Antibody variants against YunG

The target is the bacterial protein YunG: MDHVQRKQIYEALIKSWSIETSSKWTIENPAKGQCGVTALVVQDIYGGEIKKTKVRKAWHFYNFIDGQRFDFTEAQFNEKLNYMDIESNREEAFADTNEKQYSMLKKKITKELKLSFDS

The starting antibody Fv, with heavy and light chains each numbered sequentially: VH: QVQLVQSGAEVKKPGSSVKVSCKASGGTLIADTFHWVRQAPGQGLEYLGYILPGLGDTNYNEKFKGRVTITADKSTSTAYMELSSLRSEDTAVYYCARDDLRRKYSAFPYWGQGTMVTVSS VL: DVVMTQSPLSLPVTLGQPASISCRSSQSLLSSFGDNLLYWFQQRPGQSPRRLIYKASNRDSGVPDRFSGSGSGTDFTLKISRVEAEDVGVYYCMQAVQDTETFGQGTKLEIK

Predicted starting complex, target first:
Amino acid sequence: MDHVQRKQIYEALIKSWSIETSSKWTIENPAKGQCGVTALVVQDIYGGEIKKTKVRKAWHFYNFIDGQRFDFTEAQFNEKLNYMDIESNREEAFADTNEKQYSMLKKKITKELKLSFDS
Amino acid sequence: QVQLVQSGAEVKKPGSSVKVSCKASGGTLIADTFHWVRQAPGQGLEYLGYILPGLGDTNYNEKFKGRVTITADKSTSTAYMELSSLRSEDTAVYYCARDDLRRKYSAFPYWGQGTMVTVSS
Amino acid sequence: DVVMTQSPLSLPVTLGQPASISCRSSQSLLSSFGDNLLYWFQQRPGQSPRRLIYKASNRDSGVPDRFSGSGSGTDFTLKISRVEAEDVGVYYCMQAVQDTETFGQGTKLEIK
């Protein structure tokens, strides 16, 4: 994923994140509480793996694509993270969100990216 | 409303460095990209690079790679551009520009007032 | 790097008459999402640049409807249907398809 692609997906995420994709969403911190739902949707689009690290007393989920880490929700934190890159999966990331939040983010991000899905 | 306020004019000697600040009001860095552009007297616009603080990403125009550093401070909503090893041809007005990623468009809707940097002996 | 070429570089226009500025890129400006990542800026004398047009044809809020953008791929045009005194300044096109943005040389619009 090159810089242009990262910028484009991040722009789409910023536009798509809302109170409907995380109960912790605010205008000042739109990524707050979005890590599980975002990791799932990014994996839907780009494949790769979901990994996790501990932040304070909770798990934080993010993506590994082609051997490179992509944490689109890192900015929700005011501190530098210690990435442990612990293996995770969709089931664990989904436990951090729910079907309504996931479906809403997936719908909005698809619209913003103008994606065509082959089924 | 977003306003971008840049630091004041600077006069520098060749071989030194300059650091220009750009303070954003009314926004958050998580939803922002900050760009730096310069304009030598009587010349056109020249792109220097950007920072995307939400991802921690920077990228620089190859012409300035090794001399330019772009940073951001989330706590003060301020972006910085530092240009080292200054030469007389670096005399220019330096602009910051901001994308608000929450809007339906990108690429430079908001510009700072500019900072004149004069490099002379 | 994507090279952006504007013509003309100097554009004297009679008040009330149309003006047209061409911008050509060395590579296609179509993104993978089908948008032309081409932008037009106006710089009035003594002022910071101001964006007029985003994604080739979309006017920014507060930009008069006498300004319009068109084009696709490598050839783009900014048109002013009726030039007014306040339109004096330098106009720049810019590409954002590559990670390092580049500007055209600028077109200086003057009232003759």

All structures and binding outcomes here are computed predictions, not measurements.

Step 1. Light Phe33, in CDR-L1, rests against target Gln8 and Leu113. What does light F33M do?

Result: The mutation is predicted to improve binding, and this variant becomes the reference, the design on which further mutations are made and judged. The flexible methionine touches target Leu115 instead. Heavy Thr28 and light Asp99 gain hydrogen bonds while light Glu101 loses a salt bridge, so the benefit may come from adjustments across the interface.

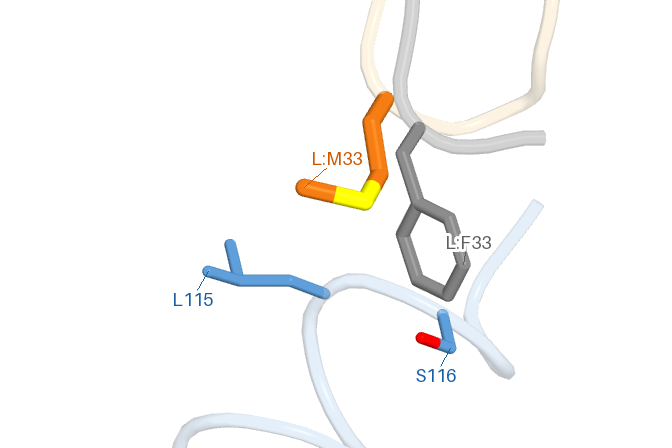
Light F33M near target Leu115 and Ser116, with the old binder overlaid on the new pose, the old side chain gray, the new orange and the target blue. Each close-up shows one of several predicted models, with close polar atoms joined by dashes; the description keeps to bonds found in a majority of the models.

Step 2. Heavy Ile30, in CDR-H1, touches target Asn29, Pro30 and Ala75, and its backbone hydrogen-bonds to target Tyr10. Heavy Leu55, in CDR-H2, lies against target Arg6, Tyr10 and Phe72. How does heavy I30V+L55K fare?

Result: It is a far poorer predicted binder, with no reliable pose. Valine may underfill its site, and lysine may bring an unwelcome positive charge near target Arg6, but the two effects cannot be separated.

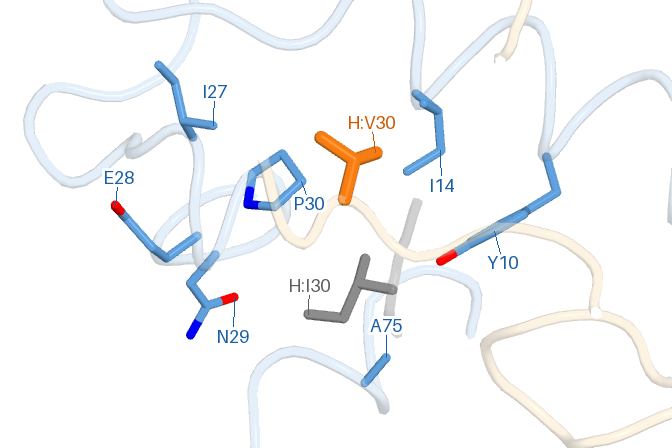
Heavy I30V overlaid on the earlier pose, near target Tyr10, Asn29, Pro30 and Ala75.

Step 3. Heavy Thr28, in CDR-H1, touches target loop residue Glu28 and hydrogen-bonds to its backbone. What follows from heavy T28I?

Result: Binding is predicted to weaken greatly. Isoleucine has no hydroxyl for that bond and finds no lasting contact. Heavy Ile30 also loses target Asn29, and heavy Leu101 loses target Ile14, suggesting that threonine helps seat this pose.

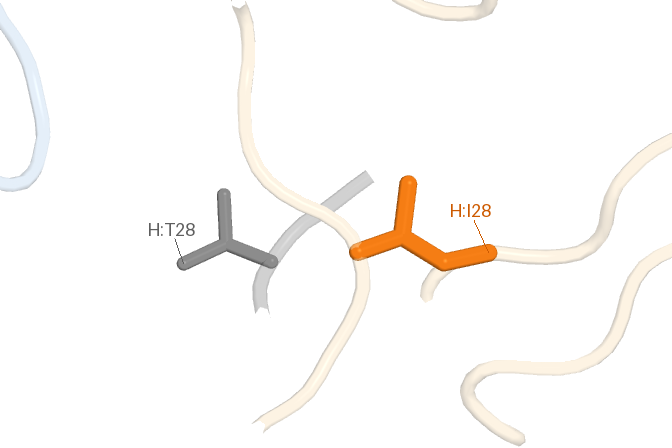
Heavy T28I, with the old binder overlaid on the new pose.

Step 4. Heavy Leu101, in CDR-H3, sits against Tyr10, Glu11 and Ile14 on a target helix. What happens with heavy L101Y?

Result: The variant is predicted to bind much more weakly and cannot be placed with confidence. The long, rigid tyrosine probably fits poorly where leucine nestles among the helix side chains.

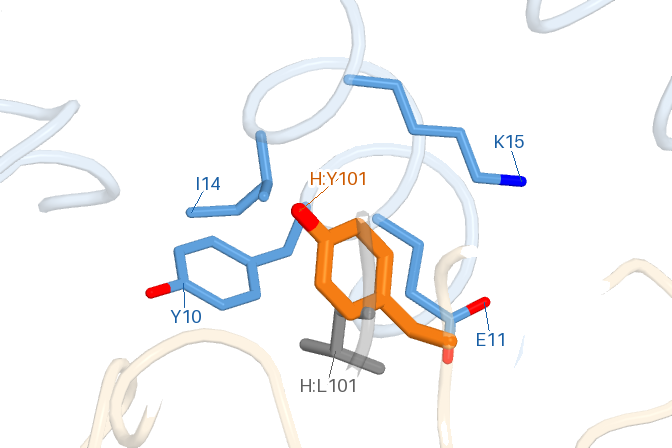
Heavy L101Y beside target Tyr10, Glu11, Ile14 and Lys15.

Step 5. Heavy Asp57, in CDR-H2, touches target His3 and forms a salt bridge with target Arg6, while heavy Ile30 meets the patch around target Pro30. What is the effect of heavy I30L+D57S?

Result: The pair is predicted to impair binding severely, and the new contacts are uncertain. Serine gives up the charge that pairs with target Arg6, and leucine branches differently from isoleucine. Either could be responsible.

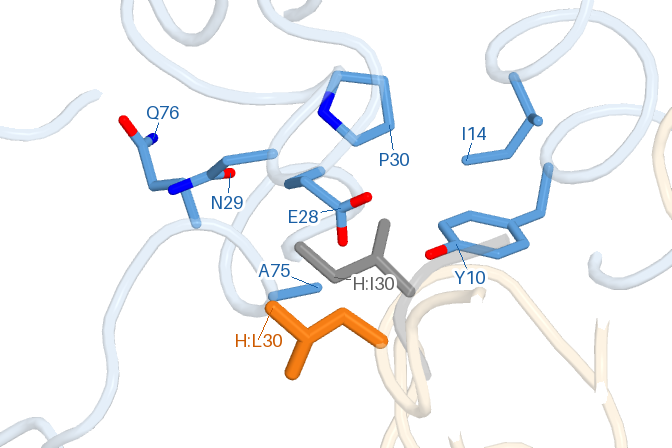
Heavy I30L among target Tyr10, Asn29, Pro30 and Ala75.

Step 6. In CDR-H3, heavy Leu101 lies on the target helix, and heavy Lys104 only grazes target Lys15. How does heavy L101F+K104Q compare with the reference?

Result: Predicted binding is far weaker, with no dependable pose. A poorly fitting ring at heavy 101 would agree with step 4, although the glutamine may contribute too.

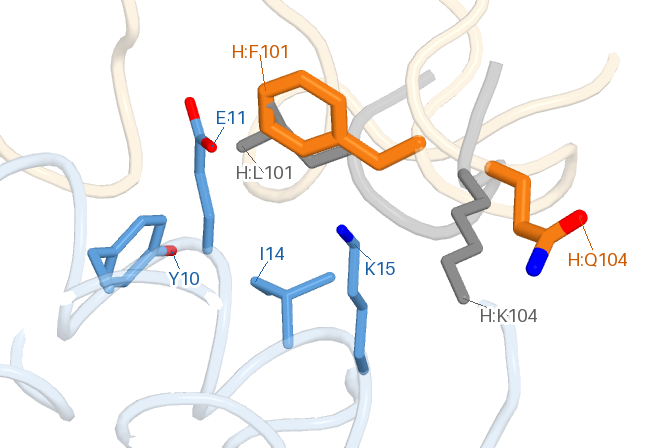
Heavy L101F+K104Q overlaid on the earlier pose, with target Tyr10, Glu11, Ile14 and Lys15.

Step 7. Heavy Ile30 fits against target Asn29, Pro30 and Ala75. What does heavy I30F do by itself?

Result: This mutation is predicted to weaken binding sharply, leaving the pose unresolved. Both residues are hydrophobic, so size and shape are the likely difficulty.

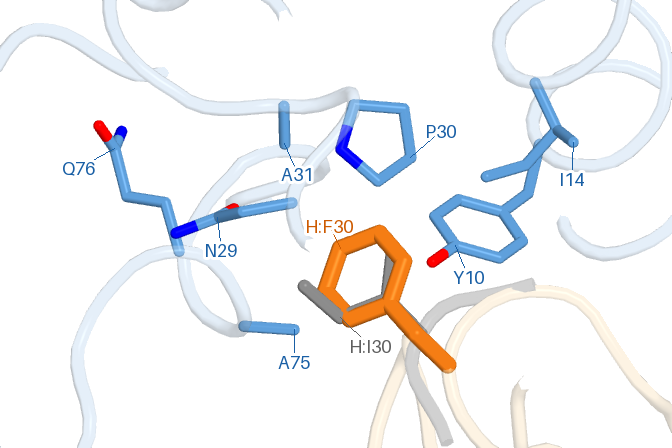
Heavy I30F near target Tyr10, Pro30, Ala75 and Gln76.

Step 8. Heavy Leu101 covers target Tyr10, Glu11 and Ile14. What about heavy L101P?

Result: Proline makes a much poorer predicted binder, without a trustworthy pose. It lacks leucine's reach and restricts the backbone, so it may both remove packing and bend CDR-H3.

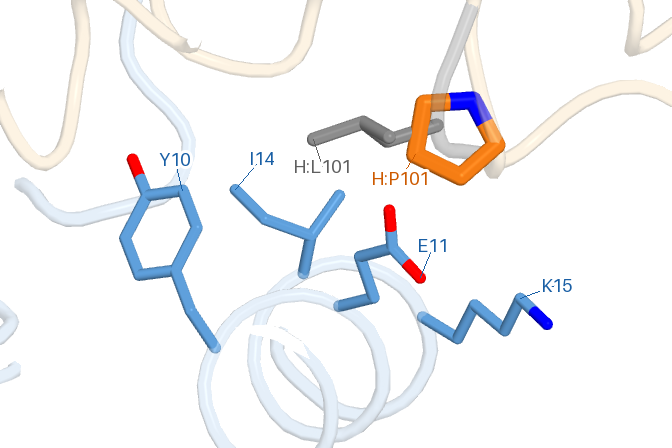
Heavy L101P with target Tyr10, Glu11, Ile14 and Lys15.

Step 9. Heavy Leu52, in CDR-H2, leans on target Tyr10. How does heavy L52D change things?

Result: It is predicted to impair binding greatly, and no clear pose emerges. A short, charged aspartate is costly to bury and is probably a poor partner for the tyrosine ring.

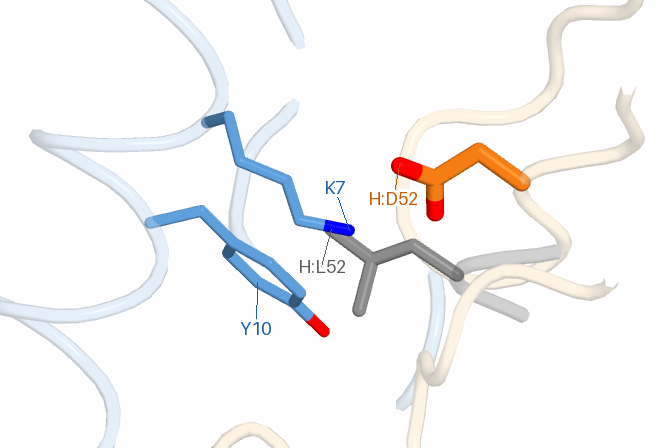
Heavy L52D beside target Lys7 and Tyr10.

Step 10. Heavy Arg102, in CDR-H3, touches target Ile14 and hydrogen-bonds to the backbone of target Ile27. Heavy Ile30 sits by target Pro30 and Ala75. What comes of heavy I30Y+R102F?

Result: The variant is predicted to bind far more weakly, and its placement is uncertain. A ring at heavy 30 may crowd the site, as step 7 suggests, and phenylalanine cannot replace arginine's side-chain hydrogen bonding. Neither mutation can be singled out.

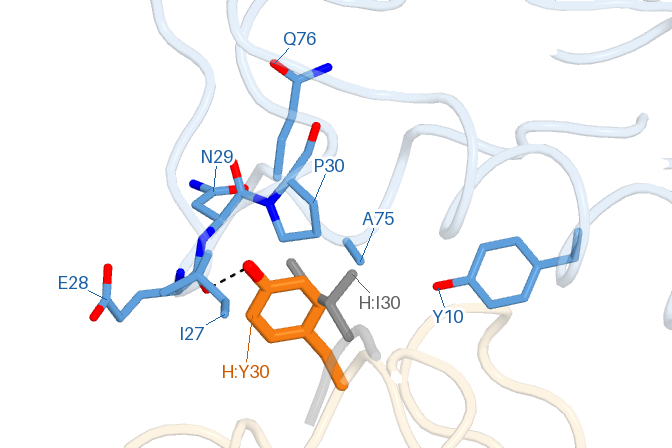
Heavy I30Y near target Tyr10, Asn29, Pro30 and Ala75.

Step 11. In CDR-L1, light Ser32 has no consistent target contact, and light Met33 touches target Leu115. What does light S32Y+M33F do?

Result: The pair is predicted to strengthen binding and gives the new reference. The pose shifts, with light Tyr32 meeting target Gln5 and Tyr46, and light Phe33 settling among target Gln5, Gln8, Ile9, Tyr46, Leu113 and Leu115. Heavy Ser106 gains a hydrogen bond to target Glu11, while heavy Thr28 lets go of target Glu28.

Because phenylalanine is restored, only light Tyr32 distinguishes this design from the lower-ranked start. The tyrosine probably helps its neighbor pack more fully against the helices, so the preferred residue at light 33 may depend on its surroundings.

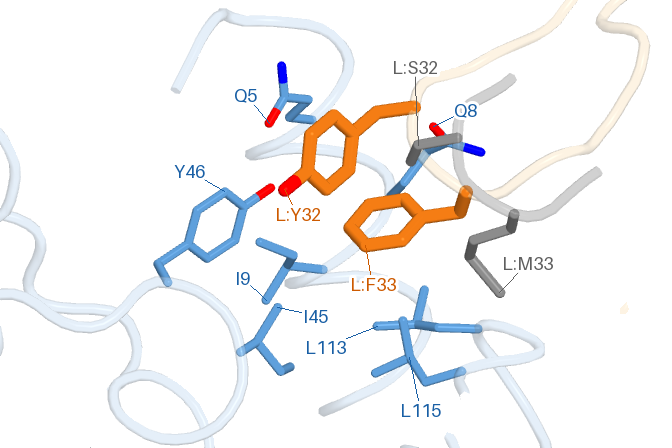
Light S32Y+M33F near target Gln5, Gln8, Ile9, Tyr46 and Leu113, with the old binder overlaid on the new pose.

Step 12. Light Phe33 now occupies the patch around target Ile9, Tyr46 and Leu113. How does light F33N fare?

Result: It is a poorer predicted binder than the reference. Asparagine holds no stable contact, and the hydrogen bonds from heavy Asp57 to target His3 and heavy Ser106 to target Glu11 disappear. A small polar amide seems ill suited to this largely hydrophobic patch.

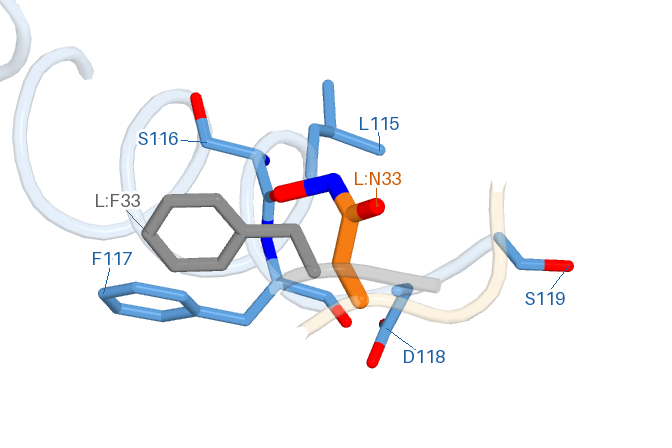
Light F33N with target Leu115 through Ser119, the old binder overlaid on the new pose.

Step 13. Heavy Phe108, in CDR-H3, makes no sustained contact with the target. What happens with heavy F108L?

Result: The variant is predicted to bind much more tightly and becomes the reference. Leucine makes no sustained contact either, so the effect appears indirect. The backbones of heavy Leu101 and Lys104 gain hydrogen bonds to target Lys15, and heavy Tyr105 packs against that lysine, while heavy Arg102 loses its packing on target Ile14. The smaller side chain may let CDR-H3 settle differently.

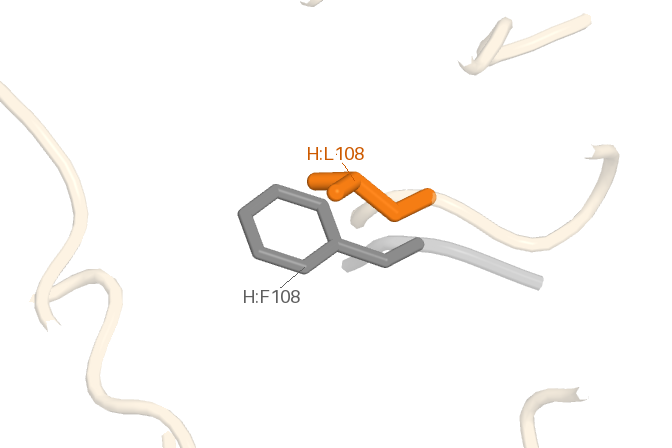
Heavy F108L, with no target residue close enough to draw.

Step 14. Heavy Arg102 now only brushes target Ile14, Lys15 and Ile27. What is the effect of heavy R102H?

Result: Histidine is predicted to weaken binding greatly, and no reliable pose is found. Arginine's faint contacts do not explain so large a loss, though its charge or influence on loop shape may matter.

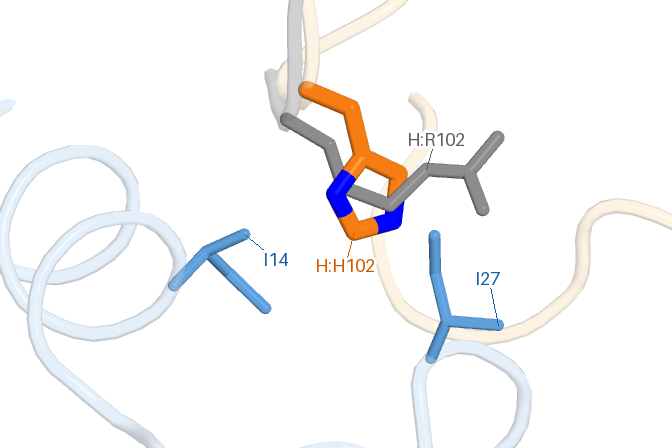
Heavy R102H near target Ile14 and Ile27.

The best design is the reference from step 13. It differs from the start by light S32Y and heavy F108L and is a far better predicted binder, with a confidently modelled interface: VH: QVQLVQSGAEVKKPGSSVKVSCKASGGTLIADTFHWVRQAPGQGLEYLGYILPGLGDTNYNEKFKGRVTITADKSTSTAYMELSSLRSEDTAVYYCARDDLRRKYSALPYWGQGTMVTVSS VL: DVVMTQSPLSLPVTLGQPASISCRSSQSLLSYFGDNLLYWFQQRPGQSPRRLIYKASNRDSGVPDRFSGSGSGTDFTLKISRVEAEDVGVYYCMQAVQDTETFGQGTKLEIK

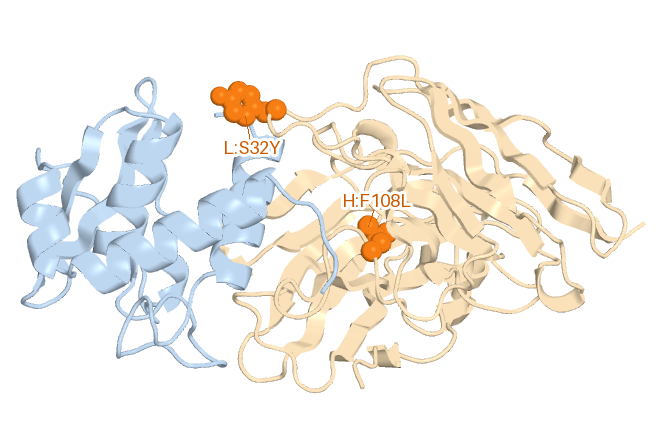
The final complex, with the target pale blue, the binder pale orange, and light S32Y and heavy F108L as orange spheres.

Against YunG, the predictions favor closely fitting aliphatic side chains around target Tyr10: heavy Ile30 toward target Pro30 and Ala75, and heavy Leu52, Leu55 and Leu101 along the helix. They also favor an aromatic pair, light Tyr32 and Phe33, at the patch formed by target Gln5, Gln8, Ile9 and Leu113. Polar contacts complete the modelled site, with heavy Tyr50 and Asp57 bonding to target His3, heavy Ser106 to target Glu11, and the CDR-H3 backbone to target Lys15, apparently helped by leucine at heavy 108.

The predictions also favor keeping heavy Thr28 and Arg102, despite their modest final contacts. They argue against aromatic rings at heavy 30 or 101, proline at heavy 101, aspartate at heavy 52 and asparagine at light 33. Lysine at heavy 55 and serine at heavy 57 are suspect too, but each appears only alongside another mutation.